The target is a ProQ/FinO domain-containing protein from Enterobacterales.

Target sequence: MANSCHVIAPEQTSVKVTKVSLHQSFSRVCKQWPELWPEWKRRRFRPVIHGIADKMHKHVKANPGELLTHADIARVMRFVTGQLSYLEQITEGADRYDLDGRPAGKATAKEEAYSRQRIAEINERIARKQDKGGGQGSGQNS

Starting binder, a nanobody numbered sequentially along its chain: QVQLVESGGGLVQAGGSLRLSCAASGSTSGIDLMGWYRQAPGKQRELVAAIFDDGTINYADSVKGRFTLSRDNAKNTVYLQMNSLKPEDTAVYYCNVYVGGEYWGQGTQVTVSS

Predicted structure:
């Protein structure tokens, strides 16, 4: 066994999971897949297919010279799927979109039920102290 | 857990100015973004402006050049300076903060009379 190979690892902490801003992570993801969330700057995110993050990660693995990282993907996906406005779209039969912005799946009744649970958790965290002034609830999209 | 307190709304004539503020308190370590949405009667809630953890600011097209978002990191407070107000800016304005989860304020009414 003669080949000792000093592999790359030594020089890098190159993917040191250096924290980048959320905006920068979105810019990288949406530049790579511009049809996925064309209105991401307005924080409008249509639902995505199951396994979409795996497809994004495969791209990063295949393209190590690009700025987009696995951490960018994880951060963006966590942000998007944790938002009230995203969860409200997950109703039985709603379209789920692929990386090219095409409908490629449907939300199920189980997914809707899970989404409703998450919405309830978010609503409990919302400061809802406007009950006094006869004003209706804040007009939330749910 | 995070609490949001909005202030600064009210009634103003067209062409006037208002300044909204939103102070976040509680478990505010690591805020990823803060900003404002608004909802006019009969309309969907829409983004007005948001500032990210790196200071990048996104504005809705309808308010660019008239509204300025700024942040005081020491106070975890965001301010929305609204100039050249128009009747179509009439809405309830909601503070929105993302820190490990999404949080919303109670809303503050802005009314712009002609």
């Amino acid at each position: 066994m003669a080949n000792s190979c000093h592999v790359i690892a030594p020089e890098q902490t190159s993917v040191k999971v250096t924290k980048v801003s959320l905006h920068q992570s979105f810019s990288r993801v949406c530049k790579q897949w511009p049809e996925l969330w064309p209105e991401w700057k307005r924080r409008r995110f249509r639902p995505v297919i199951h396994g979409i993050a795996d497809k994004m990660h495969k791209h990063v693995k295949a393209n190590p010279g690009e700025l987009l990282t696995h951490a960018d993907i994880a951060r963006v996906m966590r942000f998007v799927t944790g938002q009230l406005s995203y969860l409200e779209q997950i109703t039985e039969g709603a379209d789920r979109y692929d990386l090219d912005g095409r409908p490629a799946g449907k939300a199920t009744a189980k997914e809707e039920a899970y989404s409703r649970q998450r919405i309830a958790e978010i609503n409990e965290r919302i400061a809802r102290k406007q009950d006094k002034g006869g004003g209706q609830g804040s007009g939330q999209n749910s | 857990q995070v609490q949001l307190v909005e202030s600064g709304g009210g009634l103003v004539q067209a062409g006037g100015s208002l300044r909204l503020s939103c102070a976040a308190s509680g478990s505010t370590s690591g805020i990823d973004l803060m900003g404002w949405y608004r909802q006019a009667p009969g309309k969907q809630r829409e983004l007005v402006a948001a500032i990210f953890d790196d200071g990048t600011i996104n504005y809705a097209d309808s308010v660019k050049g008239r509204f300025t978002l700024s942040r005081d990191n020491a106070k975890n407070t965001v301010y929305l300076q609204m100039n050249s107000l128009k009747p179509e800016d009439t809405a309830v304005y909601y503070c929105n903060v993302y820190v490990g989860g999404e949080y919303w304020g109670q809303g503050t009414q802005v009314t712009v009379s002609s």

All structures and binding outcomes here are computed predictions, not measurements.

## Trial 1: N58S

The N58S variant is predicted to bind the target about as well as the starting design. In the binder's CDR2 loop, N58 only grazes target H23 and K41. Serine makes a hydrogen bond to the K41 backbone and the binder shifts, with no net benefit. The parent sequence, meaning the best design so far and the basis for each new trial, stays the same.

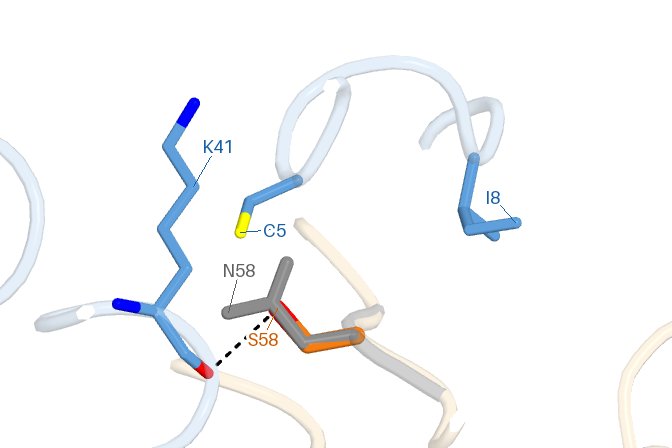
N58S near target C5, I8 and K41, with the old binder laid onto the new pose, the old side chain gray, the new one orange and target residues blue. The close-ups each come from a single predicted structure, whose polar contacts are dashed; some don't hold up in repeat predictions, and the text doesn't count them.

## Trial 2: E102M

The E102M variant is expected to bind far less tightly than the parent sequence. E102, in CDR3, forms a salt bridge with target R43, rests against Q83 and hydrogen-bonds to the backbone of L84. With methionine, the binder has no reliable placement on the target, possibly because a nonpolar side chain cannot replace the carboxylate's interactions.

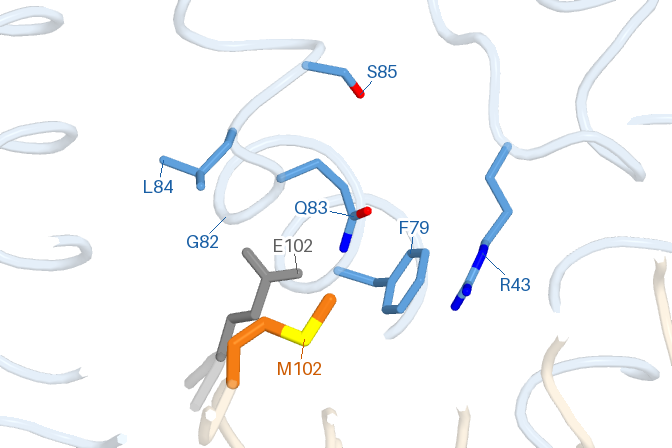
E102M among target R43, F79, Q83 and L84.

## Trial 3: F52L

The sequence containing F52L binds much more loosely in the prediction. The ring of F52, in CDR2, lies against target L22 and H23, and the leucine variant finds no convincing fit. Leucine is also hydrophobic, so the size or flat shape of the ring may be what matters here.

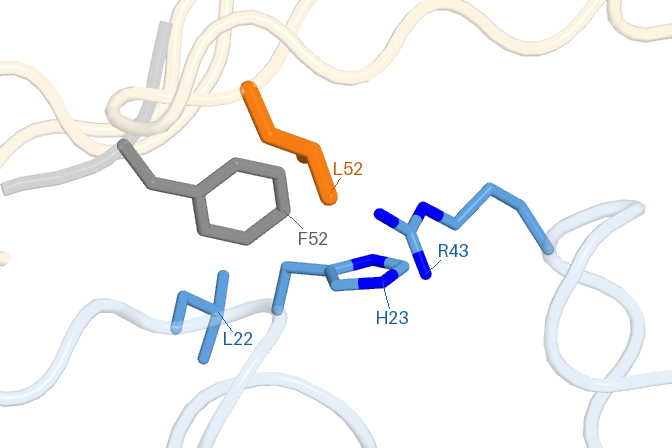
F52L beside target L22, H23 and R43.

## Trial 4: D53Y and G101R

Next to the parent sequence, the variant with D53Y and G101R is predicted to bind worse. D53, in CDR2, touches target S21 and hydrogen-bonds to the L22 backbone, while G101, in CDR3, has no consistent partner. The variant's position on the target is uncertain. Losing the aspartate's hydrogen bond could be responsible, but so could replacing a flexible glycine with a large, charged residue.

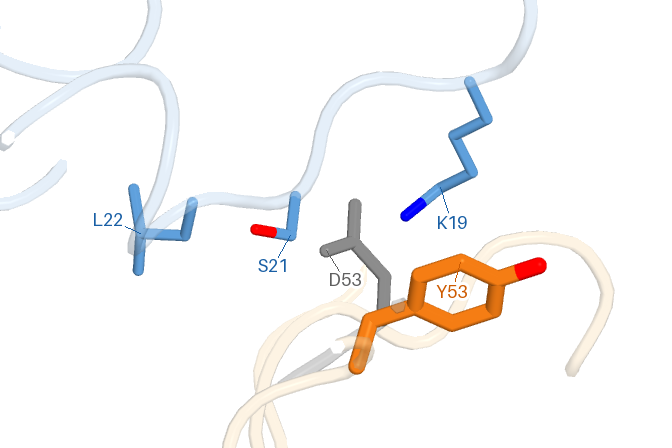
D53Y near target K19, S21 and L22.

## Trial 5: T56E and E102Q

Predicted engagement of the target wanes with T56E and E102Q. T56, in CDR2, sits against target H23 in the parent sequence, and the variant yields no dependable complex for comparison. Glutamine keeps the shape of binder E102 but lacks the charge that pairs with target R43. That is a plausible cause, although this trial cannot separate the two mutations.

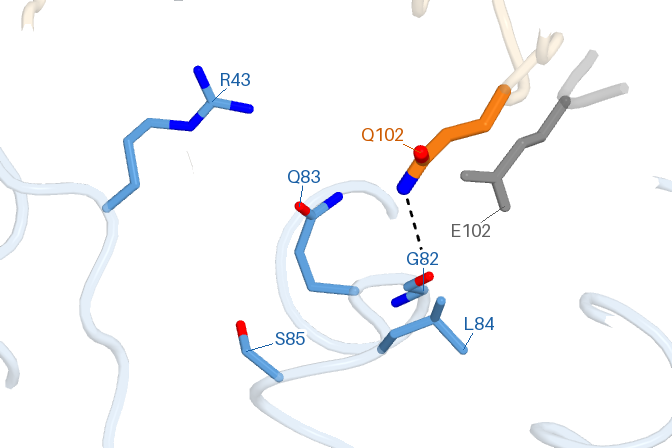
E102Q with target R43, Q83 and L84.

## Trial 6: L33W

Modelling L33W gives severely impaired binding. L33, in CDR1, nestles against target R43 and F79, and with tryptophan the binder no longer settles into a clear position. The likely problem is space, since the double ring needs much more room than leucine does.

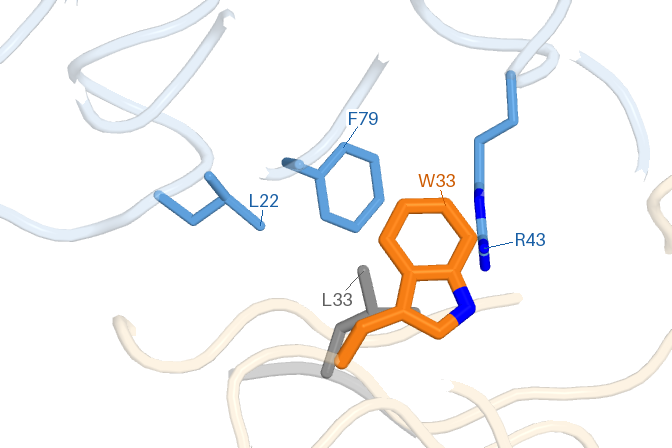
L33W laid onto the earlier design's pose, near target L22, R43 and F79.

## Trial 7: L33M and D54E

The variant with L33M and D54E is predicted to bind far worse. Both mutations look mild. Methionine keeps a hydrophobic side chain where leucine meets target R43 and F79, and glutamate keeps the charge of D54, a CDR2 residue that touches and hydrogen-bonds to target S21. Yet no trustworthy complex emerges, suggesting that shape or reach matters at one or both positions.

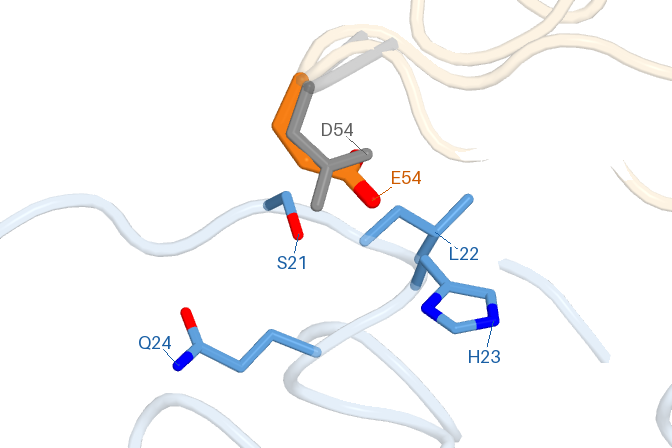
D54E laid onto the earlier design's pose, beside target S21, L22, H23 and Q24.

## Trial 8: D54F and Y98N

With D54F and Y98N, the binder is expected to hold the target far less tightly than the parent sequence does. Phenylalanine cannot reproduce the hydrogen bond from D54 to target S21, and asparagine removes the CDR3 ring that leans on target F79. The variant cannot be placed with confidence, and either loss could contribute.

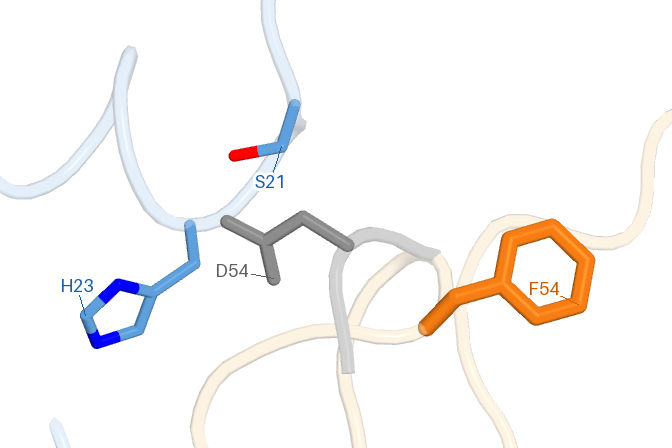
D54F laid onto the earlier design's pose, next to target S21 and H23.

## Trial 9: L33I and N58E

The sequence containing L33I and N58E binds more tightly in the prediction. Isoleucine keeps the contact with target F79 and now meets L22 in place of R43. Where N58 only brushed target H23 and K41, the longer glutamate rests against both and hydrogen-bonds to H23.

An acid may also suit this site because target K41, R42 and R43 form a positively charged stretch. Neither mutation can be credited alone, and both enter the parent sequence.

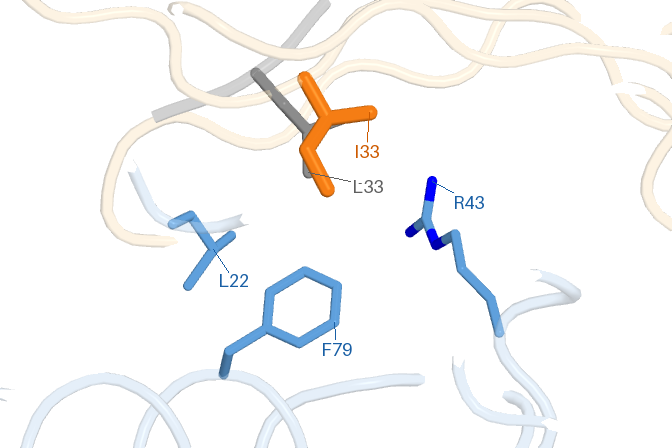
L33I among target L22, R43 and F79.

## Trial 10: N96R

Compared with the new parent sequence, the N96R variant has far worse predicted binding. N96, in CDR3, hydrogen-bonds to target R43, and the arginine variant has no well-defined binding position. Putting a long, positive side chain beside another arginine probably brings crowding, repulsion or both.

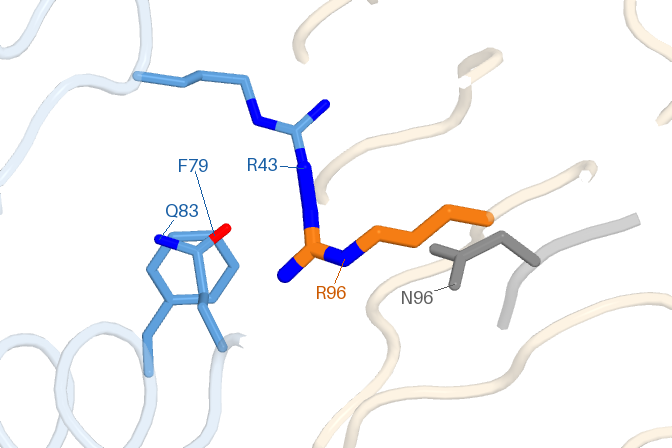
N96R near target R43, F79 and Q83.

## Trial 11: T56D

Computed engagement of the target weakens with T56D. Locally the mutation looks helpful, since aspartate keeps threonine's contact with target H23 and adds a hydrogen bond to it. Binder D54 also gains packing and a hydrogen bond with H23, and binder D53 bonds to the target's L22 backbone.

However, binder E58 loses its hydrogen bond to H23, and framework residues L47 and W104 lose contact with target R43 and L84, respectively. These losses may outweigh the gains.

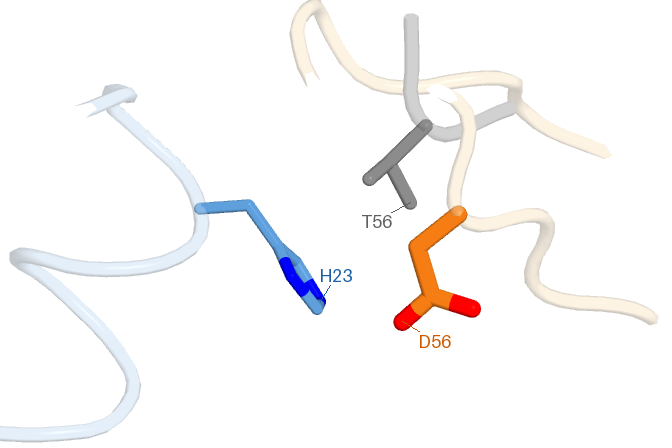
T56D beside target H23.

## Trial 12: T56E and Y98D

For T56E with Y98D, the prediction is improved binding. E56 lies against target H23, as threonine did. D98 preserves the contact with target F79 and adds a hydrogen bond to Q83, and its charge may suit the nearby R43.

The binder also shifts. Its I33 reaches target R43, and its D53 gains a salt bridge with target R75 and a hydrogen bond to the L22 backbone. Binder V2 and W104 lose their respective links to target K129 and L84. Both mutations join the parent sequence, with their separate contributions unknown.

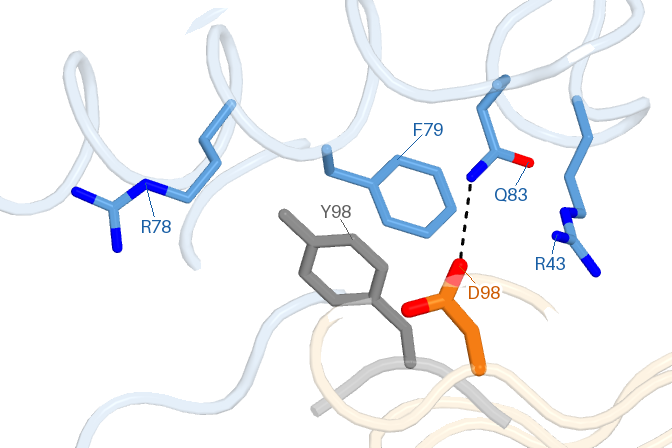
Y98D with target R43, R78, F79 and Q83.

## Trial 13: D54T and N96D

The variant carrying D54T and N96D is predicted to bind far worse. In the parent sequence, D54 hydrogen-bonds to target S21 and touches H23, while N96 hydrogen-bonds to target R43. An aspartate facing that arginine sounds attractive, but no credible complex results. Either it fits poorly, or any benefit is overwhelmed by the change at position 54.

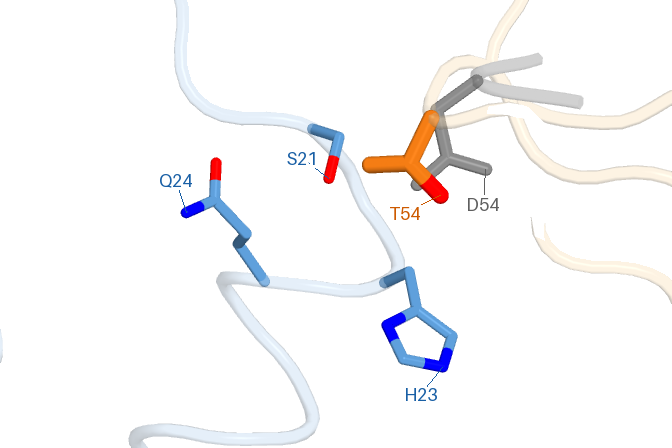
D54T near target S21, H23 and Q24.

## Trial 14: D53Y

On its own, D53Y is expected to make binding far weaker than in the parent sequence. By now D53 touches target S21, hydrogen-bonds to the L22 backbone and pairs with R75. Tyrosine leaves the binder's placement unresolved, which suggests that a bulky, neutral ring cannot stand in for this short acid.

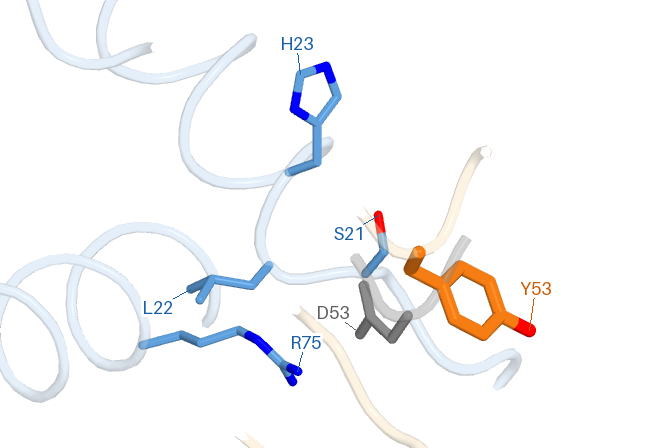
D53Y among target S21, L22, H23 and R75.

## Trial 15: D98H

The sequence containing D98H binds much more loosely when modelled. Histidine still meets target F79, but the hydrogen bond to Q83 is gone. As the binder moves, its Q106 picks up target K129, while its D53, E102 and Y103 lose interactions with target R75, L84 and R125, respectively. Contact with F79 alone seems insufficient at position 98.

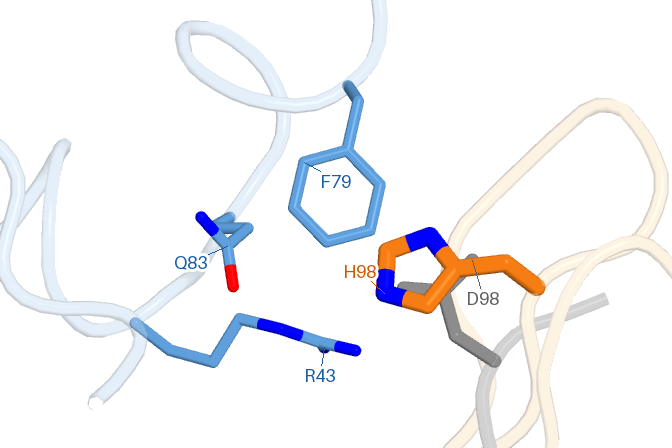
D98H beside target R43, F79 and Q83.

## Trial 16: I33L and D98Y

Against the parent sequence, the variant with I33L and D98Y, which restores two starting residues, is predicted to bind far worse. Leucine only skims target R43 and F79, whereas isoleucine sits against both and L22. Tyrosine keeps target F79 but trades the Q83 hydrogen bond for one to the R78 backbone.

In the shifted complex, binder F52 reaches target R43, but binder Y37 and N96 lose their hydrogen bonds to it, and binder Y103 leaves target K129. The disruption around R43 may explain much of the decline.

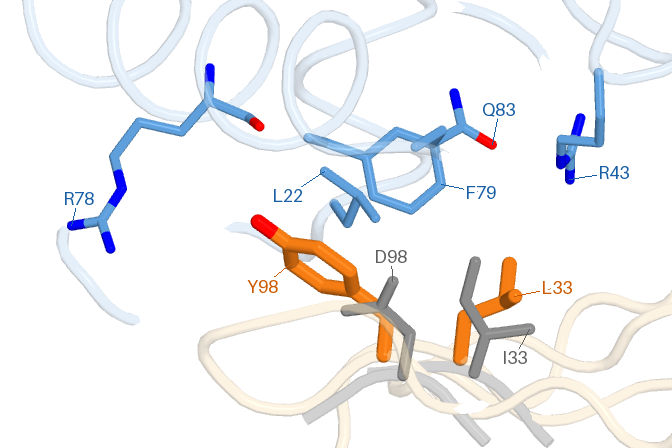
D98Y and I33L with target L22, R43, R78, F79 and Q83.

## Trial 17: F52W

Predicted engagement of the target strengthens with F52W. In the parent sequence, F52 contacts only target H23, whereas tryptophan spreads across L22, H23, F26, W40 and K41. Binder E102 also regains its salt bridge with target R43, although binder Y103 loses target K129.

Together with the leucine result, this suggests that the site rewards a broad aromatic surface. F52W is carried into the parent sequence.

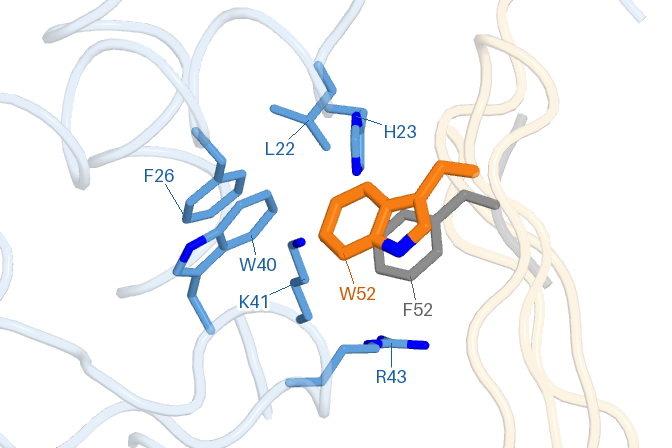
F52W among target L22, H23, F26, W40 and K41.

## Trial 18: S29F

Modelling S29F gives impaired binding. Neither serine nor phenylalanine at this CDR1 position makes lasting contact with the target. The binder shifts, bringing its Y37 against target R43 and moving its K64 away from the like-charged target R42. Both changes look favorable, so the contacts do not explain the result.

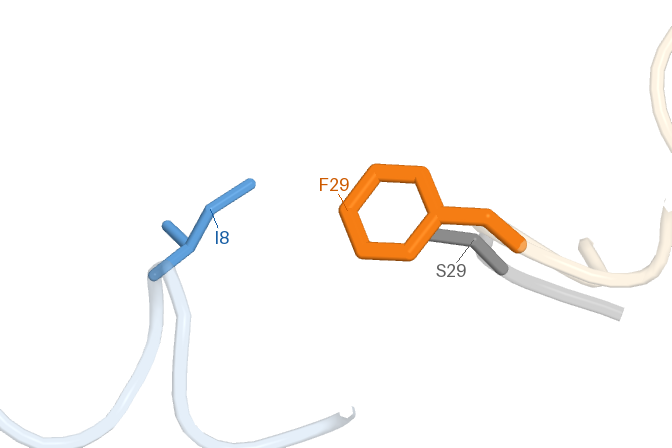
S29F with target I8.

## The final design

The best design comes from trial 17 and carries L33I, F52W, T56E, N58E and Y98D. It is predicted to bind far better than the starting nanobody, with a confidently modelled interface.

Final sequence: QVQLVESGGGLVQAGGSLRLSCAASGSTSGIDIMGWYRQAPGKQRELVAAIWDDGEIEYADSVKGRFTLSRDNAKNTVYLQMNSLKPEDTAVYYCNVDVGGEYWGQGTQVTVSS

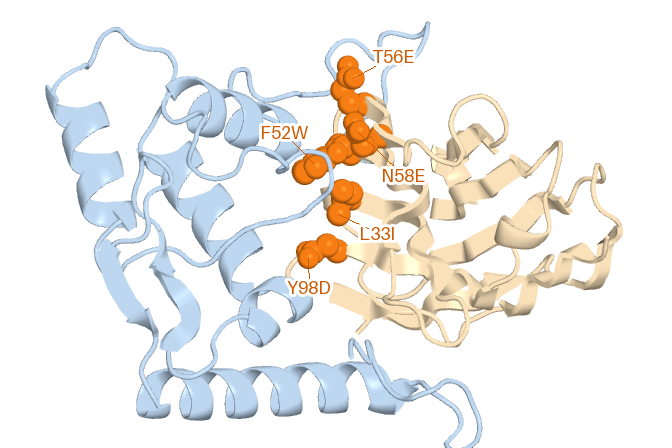
The whole final complex, with the target pale blue, the binder pale orange and side chains that differ from the start as orange spheres.

## What this target wants from a binder

The predictions favor closely fitted hydrophobic residues supported by acidic and polar ones. Binder position 52 does best with tryptophan, covering the target patch around L22, H23, F26 and W40. Position 33 appears to need a compact hydrophobic residue against target R43 and F79, and the best design uses isoleucine.

Around target R43, the predictions favor keeping binder E102 for its salt bridge and Y37 and N96 for their hydrogen bonds. Nearby, aspartate at binder position 98 both touches target F79 and bonds to Q83. In CDR2, the short acids D53 and D54 engage target S21 through H23. Binder E56 meets target H23 and binder E58 pairs with target R42, though each arrived alongside another mutation.

The changes to avoid, on these predictions, are shrinking binder position 52, putting bulky rings at 33 or 53, introducing arginine at 96, and removing the acids at 53, 98 or 102. An added hydrogen bond needs to be judged across the whole interface, since neither N58S nor T56D turns one into better predicted binding.